Researcher: This site mixes greasy side chains and exposed loop backbone with charged groups, so a binder has to cover the oily parts without stranding the polar ones. The target is the putative metal-dependent hydrolase BPUM_0784, and the binder is a nanobody.

The target sequence is: MTSLQYPIGLYGPVENKTKEQLEAWIDQLAEIPQQYEAVTNQLTDAQLDTPYRTGGWTVRQLIHHVADSHLNAYLRFKLALTEETPHIRPYDQAGFAELPDSKAPISLSLPFISSLHRRWVTLLRGMTAEDFTASYYHPADQQTVSLYDATGMYVWHSTHHLAHITELIKRNQWN

The starting nanobody is: EVQLVESGGGLVQAGGSLRLSCVASGITIEDNVMAWYRQPPGNERDWVATMGGDETKYADSVKGRFTVSRDNAKNTLYLQMNSLEPEDTATYYCWDFDTRIWGQGTLVTVSS

Here is the predicted structure of the unmutated complex.
């Protein structure tokens, strides 16, 4: 549970920013889509429609959320690289999870996440050290976020949501 | 509806202690990754500490002085703040990673 869920420790901004850490994060982002596919490809519709905890999203909703979240993240990276500390628009993730496409088969989002991450990783691997100092402002959080820290945050976000699914599978002894 | 309510802030002398509480409804704190942030006057929100499962992580500025804990029966997250310094003056917020919901905050003022 703990080591795979928190491969870089718990979430927190990193003060000592290294190239080695950044490269490790980029490699993790490249592998995330296959990890989601491997964990979910054998789940039945009933299992997909099970909340990962009481009051939480279903596994189906969670997969579609990852697609929505990472699409937004990818665009925020491009905005930060092409504008001076842009103010990004927060989105209502709970509201998104209730829309009709969040009820679709996960095959709608899994290939999308895979293609999105391939393109995102291509961008990241082409960025200079100076590019990772670019930032965006998140007005709902009242925080300026560097692209270095955003990279680590989305690795953490991806791994954390994957852990919700794997813990649900283990808890219910599915497979 | 998810709601987080912080309390326990106030005026305290340097070197003193306070314990902050964050009562949650709509989520189970034990099952979530929770964090404390603080916003010094006129500044952005700074990360203080994170708790997930039995793991904790702290910002360097508070390490050894602050401790995060939770009471699962009360669905409450705590921040025990010891050896307070004037630089710890801020509005303190709890935050839930999954929902991205912020509490309304509780003000801590540390006087010299």
């Amino acid at each position: 549970m703990t080591s795979l869920q928190y491969p870089i420790g718990l979430y927190g901004p990193v003060e000592n920013k290294t190239k080695e850490q950044l490269e490790a994060w980029i490699d993790q982002l490249a592998e995330i889509p296959q990890q989601y596919e491997a964990v979910t490809n054998q789940l039945t519709d009933a299992q997909l429609d099970t909340p990962y905890r009481t009051g939480g999203w279903t596994v189906r909703q969670l997969i579609h959320h990852v697609a929505d979240s990472h699409l937004n993240a990818y665009l925020r990276f491009k905005l930060a690289l092409t504008e001076e500390t842009p103010h990004i628009r927060p989105y209502d993730q709970a509201g998104f999870a209730e829309l009709p496409d969040s009820k679709a088969p996960i095959s709608l989002s899994l290939p999308f996440i895979s293609s999105l991450h391939r393109r995102w990783v291509t961008l990241l691997r082409g960025m200079t050290a100076e590019d990772f100092t670019a930032s965006y402002y998140h007005p709902a959080d009242q925080q300026t976020v560097s692209l270095y820290d955003a990279t680590g945050m989305y690795v953490w976000h991806s791994t954390h949501h994957l852990a919700h699914i794997t813990e649900l599978i283990k808890r219910n002894q599915w497979n | 509806e998810v709601q987080l309510v912080e309390s326990g802030g106030g005026l305290v002398q340097a070197g003193g202690s306070l314990r902050l509480s964050c009562v949650a409804s709509g989520i189970t704190i034990e099952d979530n990754v929770m964090a404390w942030y603080r916003q010094p006057p006129g500044n952005e929100r700074d990360w203080v500490a994170t708790m997930g499962g039995d793991e904790t992580k702290y910002a360097d500025s508070v390490k050894g002085r602050f401790t995060v804990s939770r009471d699962n029966a009360k669905n409450t997250l705590y921040l025990q703040m010891n050896s307070l310094e004037p630089e710890d003056t801020a509005t303190y917020y709890c935050w839930d990673f999954d929902t991205r919901i912020w509490g309304q905050g509780t003000l801590v003022t540390v006087s010299s």

Modeller: Every structure and binding effect here is predicted, not measured. Numbering runs sequentially along each chain, with no antibody scheme. Mutations are always in the nanobody, and each variant is compared with the current lead, initially the starting design.

Researcher: Consider V33Y/K57M. V33 in CDR1 rests against target Y6, W156 and H160, and K57 in CDR2 lies against target L10. Does the pair raise, lower or preserve predicted binding?

Modeller: It lowers it. Y33 keeps target W156 and H160 but loses Y6, and M57 finds no lasting partner. The larger ring may fit poorly, though the lost lysine contact could matter as much.

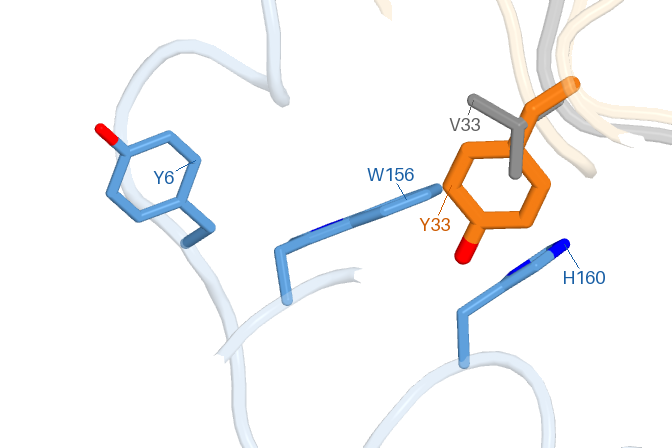
V33Y is shown with target Y6, W156 and H160, with the old side chain gray, the new one orange and target residues blue. These views use one predicted model apiece and draw its polar contacts as dashes; the text follows the consensus of the predictions, so the two can differ.

Researcher: Determine whether predicted binding rises after E30D/V33M. E30 in CDR1 has no steady partner, while V33 has the same aromatic neighbors.

Modeller: No, it falls sharply, and no reliable complex emerges. Shortening a glutamate that makes no contact looks mild, so I suspect the long methionine crowds the interface, but the two aren't separated.

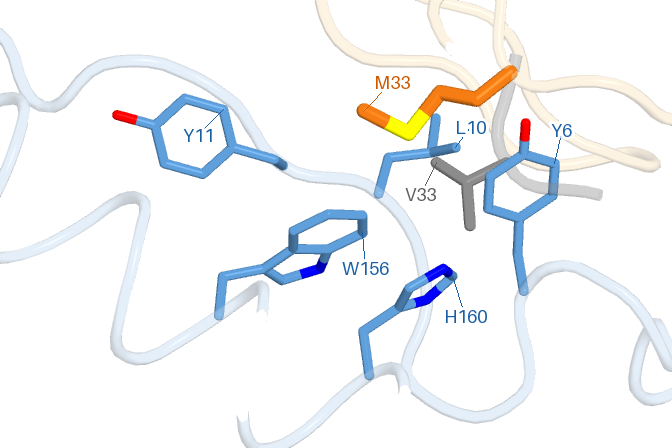
V33M is shown with target Y6, L10, Y11, W156 and H160.

Researcher: Should N32Y/D98I go into affinity maturation? N32 in CDR1 hydrogen-bonds to target R53. D98 in CDR3 forms a salt bridge with that arginine, hydrogen-bonds to target Y52, H160 and H164, and leans on H164. Its backbone bonds to target Q93.

Modeller: No; it seems to undermine binding in the predictions. Y32 keeps the bond to target R53 and also packs against it, but I98 retains only the backbone bond. Nanobody F97 loses target H157 and H160 too. Isoleucine cannot replace a carboxylate in a polar network, which probably explains the drop.

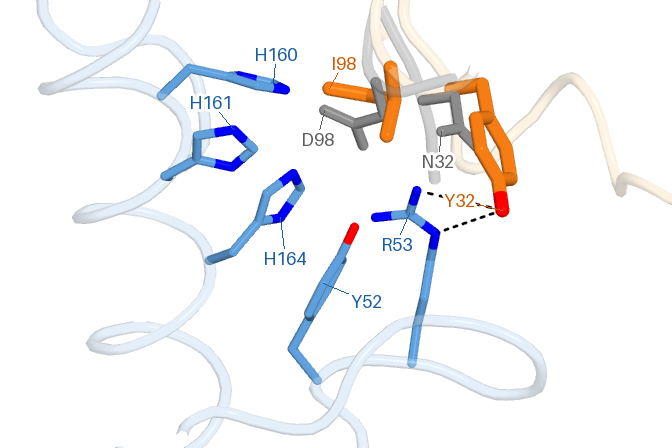
D98I and N32Y are shown with target Y52, R53, H160, H161 and H164.

Researcher: Consider G53Y/K57F, both in CDR2. G53 only grazes target Y6, and K57 lies against target L10. Does predicted binding go up, go down or hold?

Modeller: It goes down. Y53 reaches target L4, Y6 and H160, and F57 meets target Y6 and I8. In the framework, R45 gains a backbone bond to target Q143 and W47 gains contact with target Y11. Nanobody positions 55 and 57 both leave target L10, which may be costly, but with so much gained the contacts don't clearly explain the result.

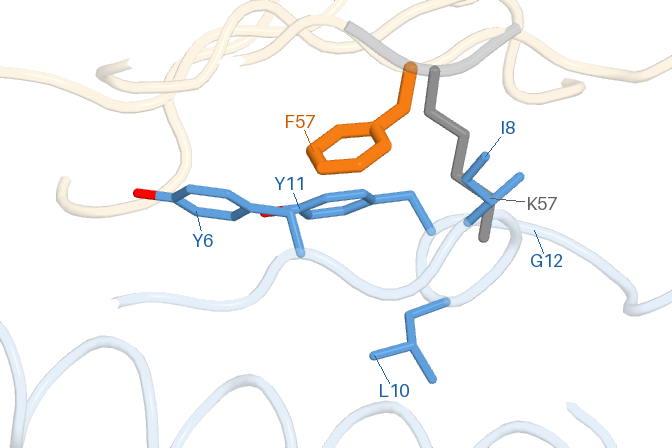
K57F is shown with target Y6, I8, L10, Y11 and G12.

Researcher: Determine whether predicted binding rises after D31N/F97G. D31 in CDR1 brushes target R53, and F97 in CDR3 sits against target W156, H157 and H160.

Modeller: No, it falls. N31 has no steady contact, G97 merely skims target W156 and H160, and nanobody K57 loses target L10. Removing the phenyl ring likely leaves the target's aromatic surface uncovered, although the charge lost at 31 may contribute.

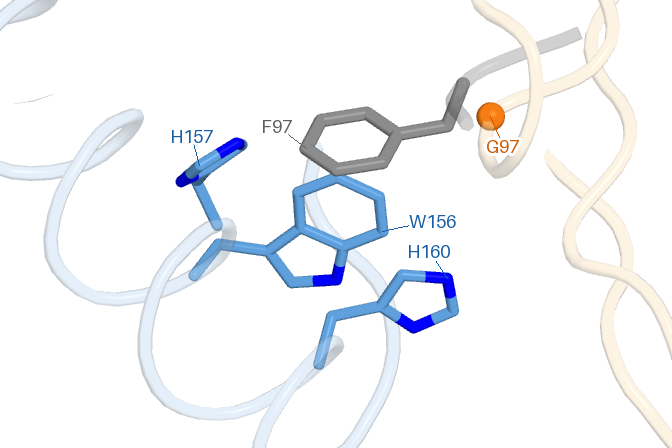
F97G is shown with target W156, H157 and H160.

Researcher: Should V33S/G52I go forward? V33 contacts target Y6, W156 and H160, and G52 in CDR2 lightly touches target Y6 and L10.

Modeller: No; predicted binding suffers badly, and the nanobody has no dependable placement. Serine puts a hydroxyl where valine offered a greasy surface, and isoleucine adds branched bulk where there was no side chain. Either could be responsible.

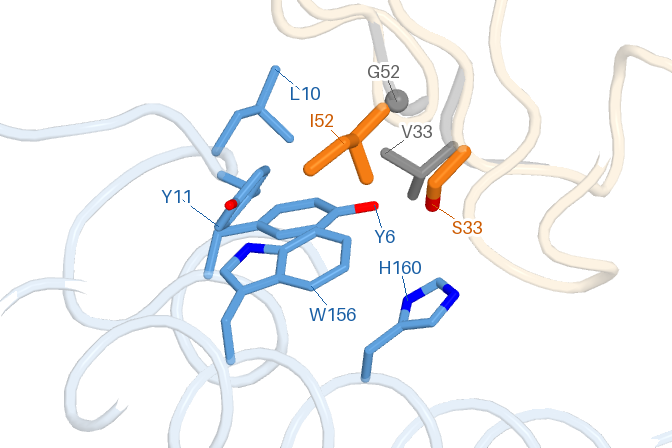
V33S and G52I, laid onto the earlier design's pose, are shown with target Y6, L10, Y11, W156 and H160.

Researcher: Consider V33G/F97W. V33 touches target Y6, W156 and H160, and F97 touches target W156, H157 and H160. Does this raise, lower or preserve predicted binding?

Modeller: It raises it, and this variant becomes the current lead. The nanobody shifts position, so that W97 lies against target Y6, L10 and W156 while G33 just grazes Y6 and L10. Nanobody E55 gains contact with target G9, and A59 and the S61 backbone reach target E15. The bonds from N32 to target R53 and from Q39 to target Q142 disappear, as does E44's contact with target Q143. Removing valine plausibly makes room for the ring at 97 to settle into that hydrophobic patch, though this variant can't divide the credit.

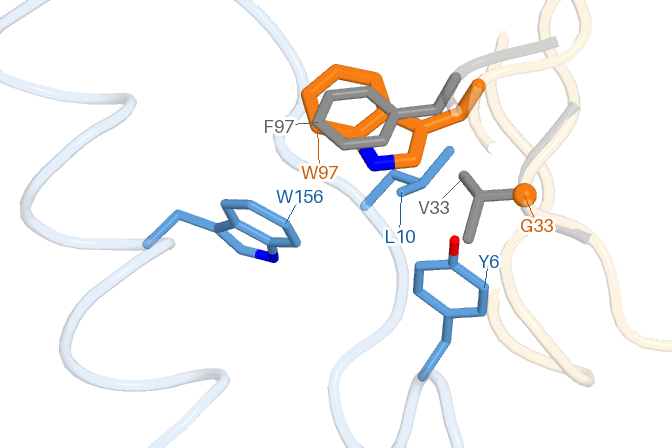
F97W and V33G are shown with target Y6, L10 and W156, with the earlier binder laid onto the variant's pose.

Researcher: Determine whether predicted binding rises after D54H/D98M. D54 in CDR2 brushes target M1 and T2. In this pose, D98 hydrogen-bonds to target Q5 and Y6 and rests on the tyrosine.

Modeller: No, it drops steeply, with no trustworthy pose. Methionine is a poor substitute for aspartate's hydrogen-bonding oxygens. That is the likelier cause, since D54 is peripheral, and it fits the earlier loss with isoleucine at 98.

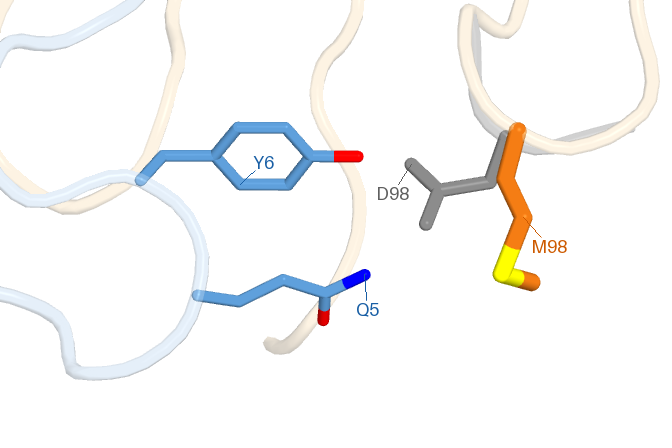
D98M is shown with target Q5 and Y6.

Researcher: Should D54W/K57M go into maturation? D54 skims the target's N-terminus, and K57 now hydrogen-bonds to the backbone of target I8 and L10.

Modeller: No; it seems to undermine predicted binding severely, leaving no credible arrangement. Lysine's amine can donate hydrogen bonds to exposed carbonyls, and methionine cannot. The bulky tryptophan may also interfere.

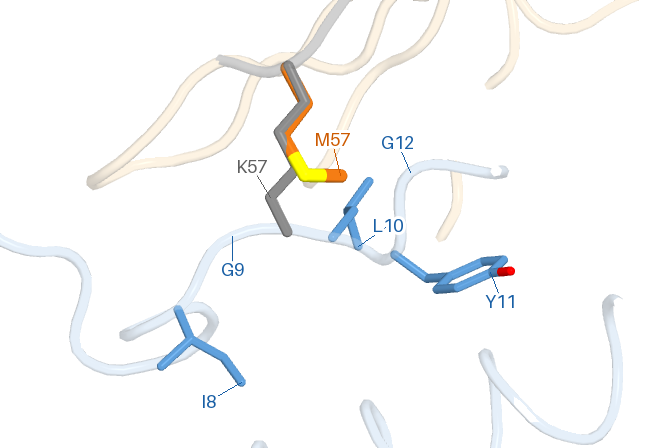
K57M, laid onto the earlier design's pose, is shown with target I8, G9, L10, Y11 and G12.

Researcher: Consider T50V/W97F. T50 in CDR2 sits against target L10, and W97 covers target Y6, L10 and W156. Does predicted binding rise, fall or stay level?

Modeller: It rises, making this the current lead, with G33 retained. V50 and F97 keep their predecessors' partners, while nanobody A59 loses target E15, so the contacts alone don't explain the gain. Valine swaps threonine's hydroxyl for a methyl, which should suit a leucine neighbor, but the smaller ring may also fit better. Tryptophan is evidently not needed to reach this patch.

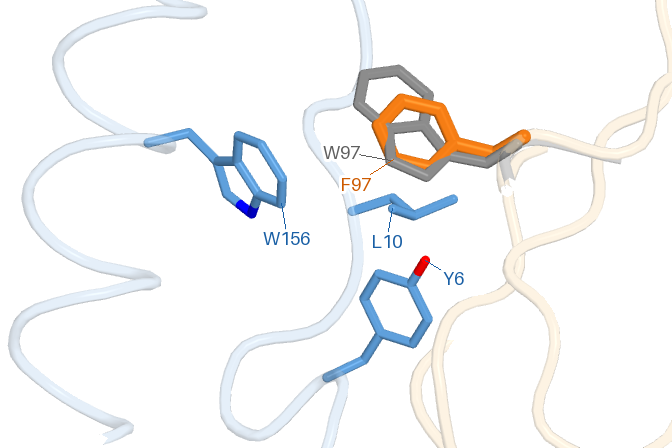
W97F is shown with target Y6, L10 and W156.

Researcher: Determine whether predicted binding rises after G53L/F97L. G53 grazes target S3 and Y6, and F97 lies against target Y6, L10 and W156.

Modeller: No, it falls a long way, and the pose becomes uncertain. Leucine at 97 is still hydrophobic but lacks a flat aromatic face, while leucine at 53 may crowd the target's N-terminal loop or strain CDR2.

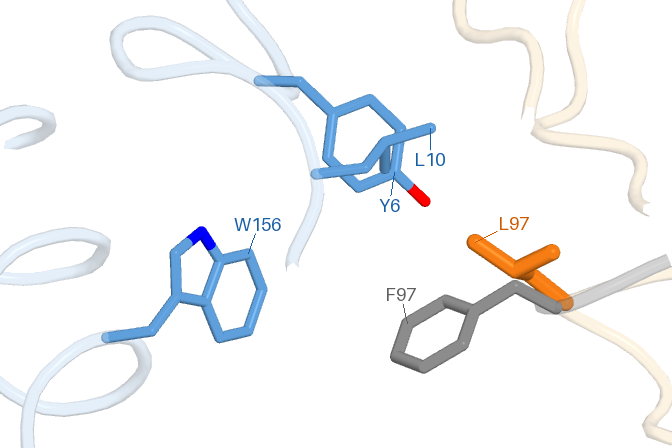
F97L is shown with target Y6, L10 and W156.

Researcher: Should G33D/D98N go forward? G33 lightly touches target Y6 and L10, and D98 bonds to target Q5 and Y6.

Modeller: No; predicted binding is far weaker, with no convincing complex. Aspartate at 33 would put a charge beside a greasy patch. Asparagine at 98 keeps the shape but loses the charge and turns an acceptor into a donor. I can't tell which matters more.

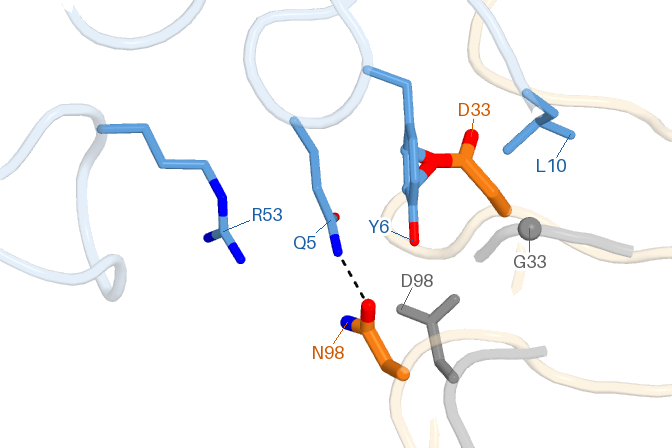
D98N and G33D are shown with target Q5, Y6, L10 and R53.

Researcher: Consider G33F/R100L. G33 sits by target Y6 and L10, while R100 in CDR3 rests on target A140 and forms a salt bridge with target D141. Does this raise, lower or preserve predicted binding?

Modeller: It lowers it greatly, and no binding arrangement is well supported. A ring at 33 probably competes for the space nanobody F97 uses, and leucine cannot pair with the target's aspartate.

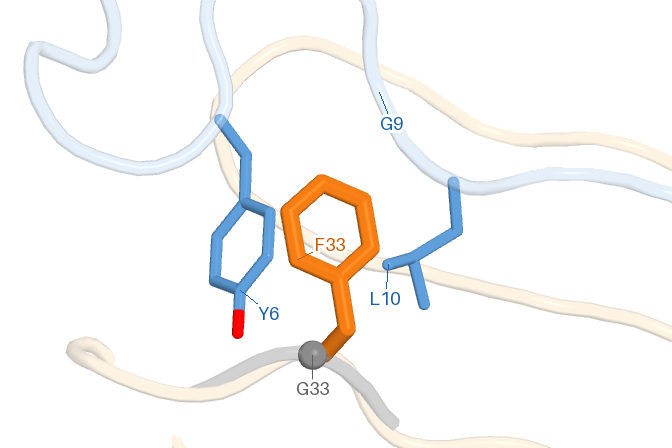
G33F, laid onto the earlier design's pose, is shown with target Y6, G9 and L10.

Researcher: Determine whether predicted binding rises after G52R/F97Y. G52 skims target Y6, G9 and L10, and F97 contacts target Y6, L10 and W156.

Modeller: No, it falls heavily, without a reliable pose. Arginine brings bulk and charge to a close approach, and isoleucine here also came with a large loss. Tyrosine's hydroxyl may be awkward to bury, but this pair cannot establish that.

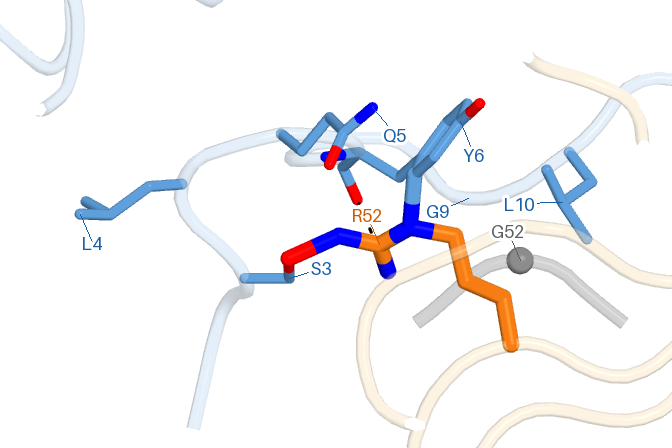
G52R is shown with target S3, L4, Q5, Y6, G9 and L10.

Researcher: Should G53L/R100K go into maturation? G53 brushes target S3 and Y6, and R100 engages target A140 and D141.

Modeller: No; it seems to damage predicted binding badly, and the placement is again unresolved. Lysine keeps the positive charge, so suspicion falls on G53L, which also appeared in an earlier large loss. Arginine's particular geometry could still matter.

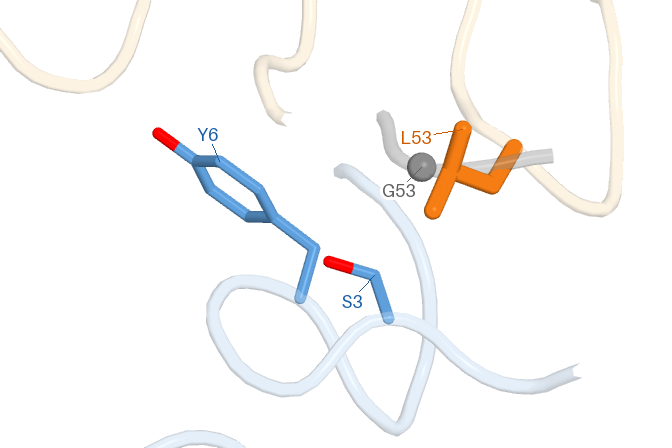
G53L is shown with target S3 and Y6.

Researcher: Which design comes out best overall?

Modeller: The current lead, which differs from the start by V33G/T50V, with position 97 back to phenylalanine. Its interface is confidently modelled, and it is predicted to bind better than the starting nanobody.

Its sequence is: EVQLVESGGGLVQAGGSLRLSCVASGITIEDNGMAWYRQPPGNERDWVAVMGGDETKYADSVKGRFTVSRDNAKNTLYLQMNSLEPEDTATYYCWDFDTRIWGQGTLVTVSS

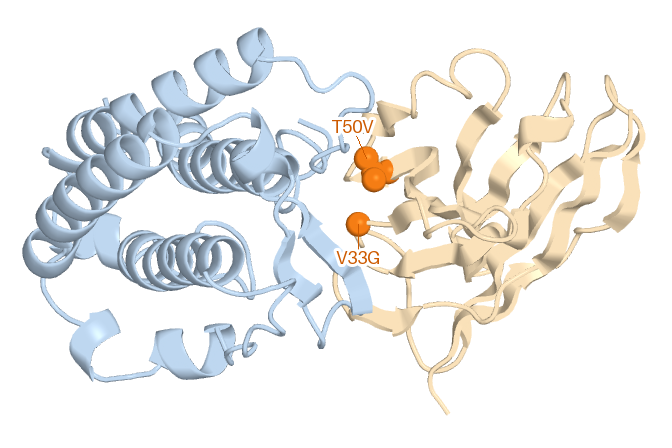
The whole final complex is shown with the target pale blue, the binder pale orange and the side chains that differ from the start as orange spheres.

Researcher: What does this target want from a binder?

Modeller: The predictions favor an aromatic ring at nanobody position 97 against target Y6, L10 and W156, with glycine at 33 apparently leaving it room and valine at 50 beside L10. Around that core they favor polar partners: D98 for target Q5 and Y6, E55 and K57 for the backbone of target G9 and L10, and R100 for target D141. Aromatic support comes from nanobody W47 on target G12 and P13, W95 on target D141, and W102 along target D141 to Q143. Nanobody D46 and D60 sit near the like-charged target E15, a possible weakness that remains untested.

The predictions argue against bulk at the nanobody's glycines 33, 52 and 53, non-aromatic residues at 97, and greasy replacements for K57, D98 or R100. Every variant changes a pair of positions, so these preferences are inferred from recurring patterns.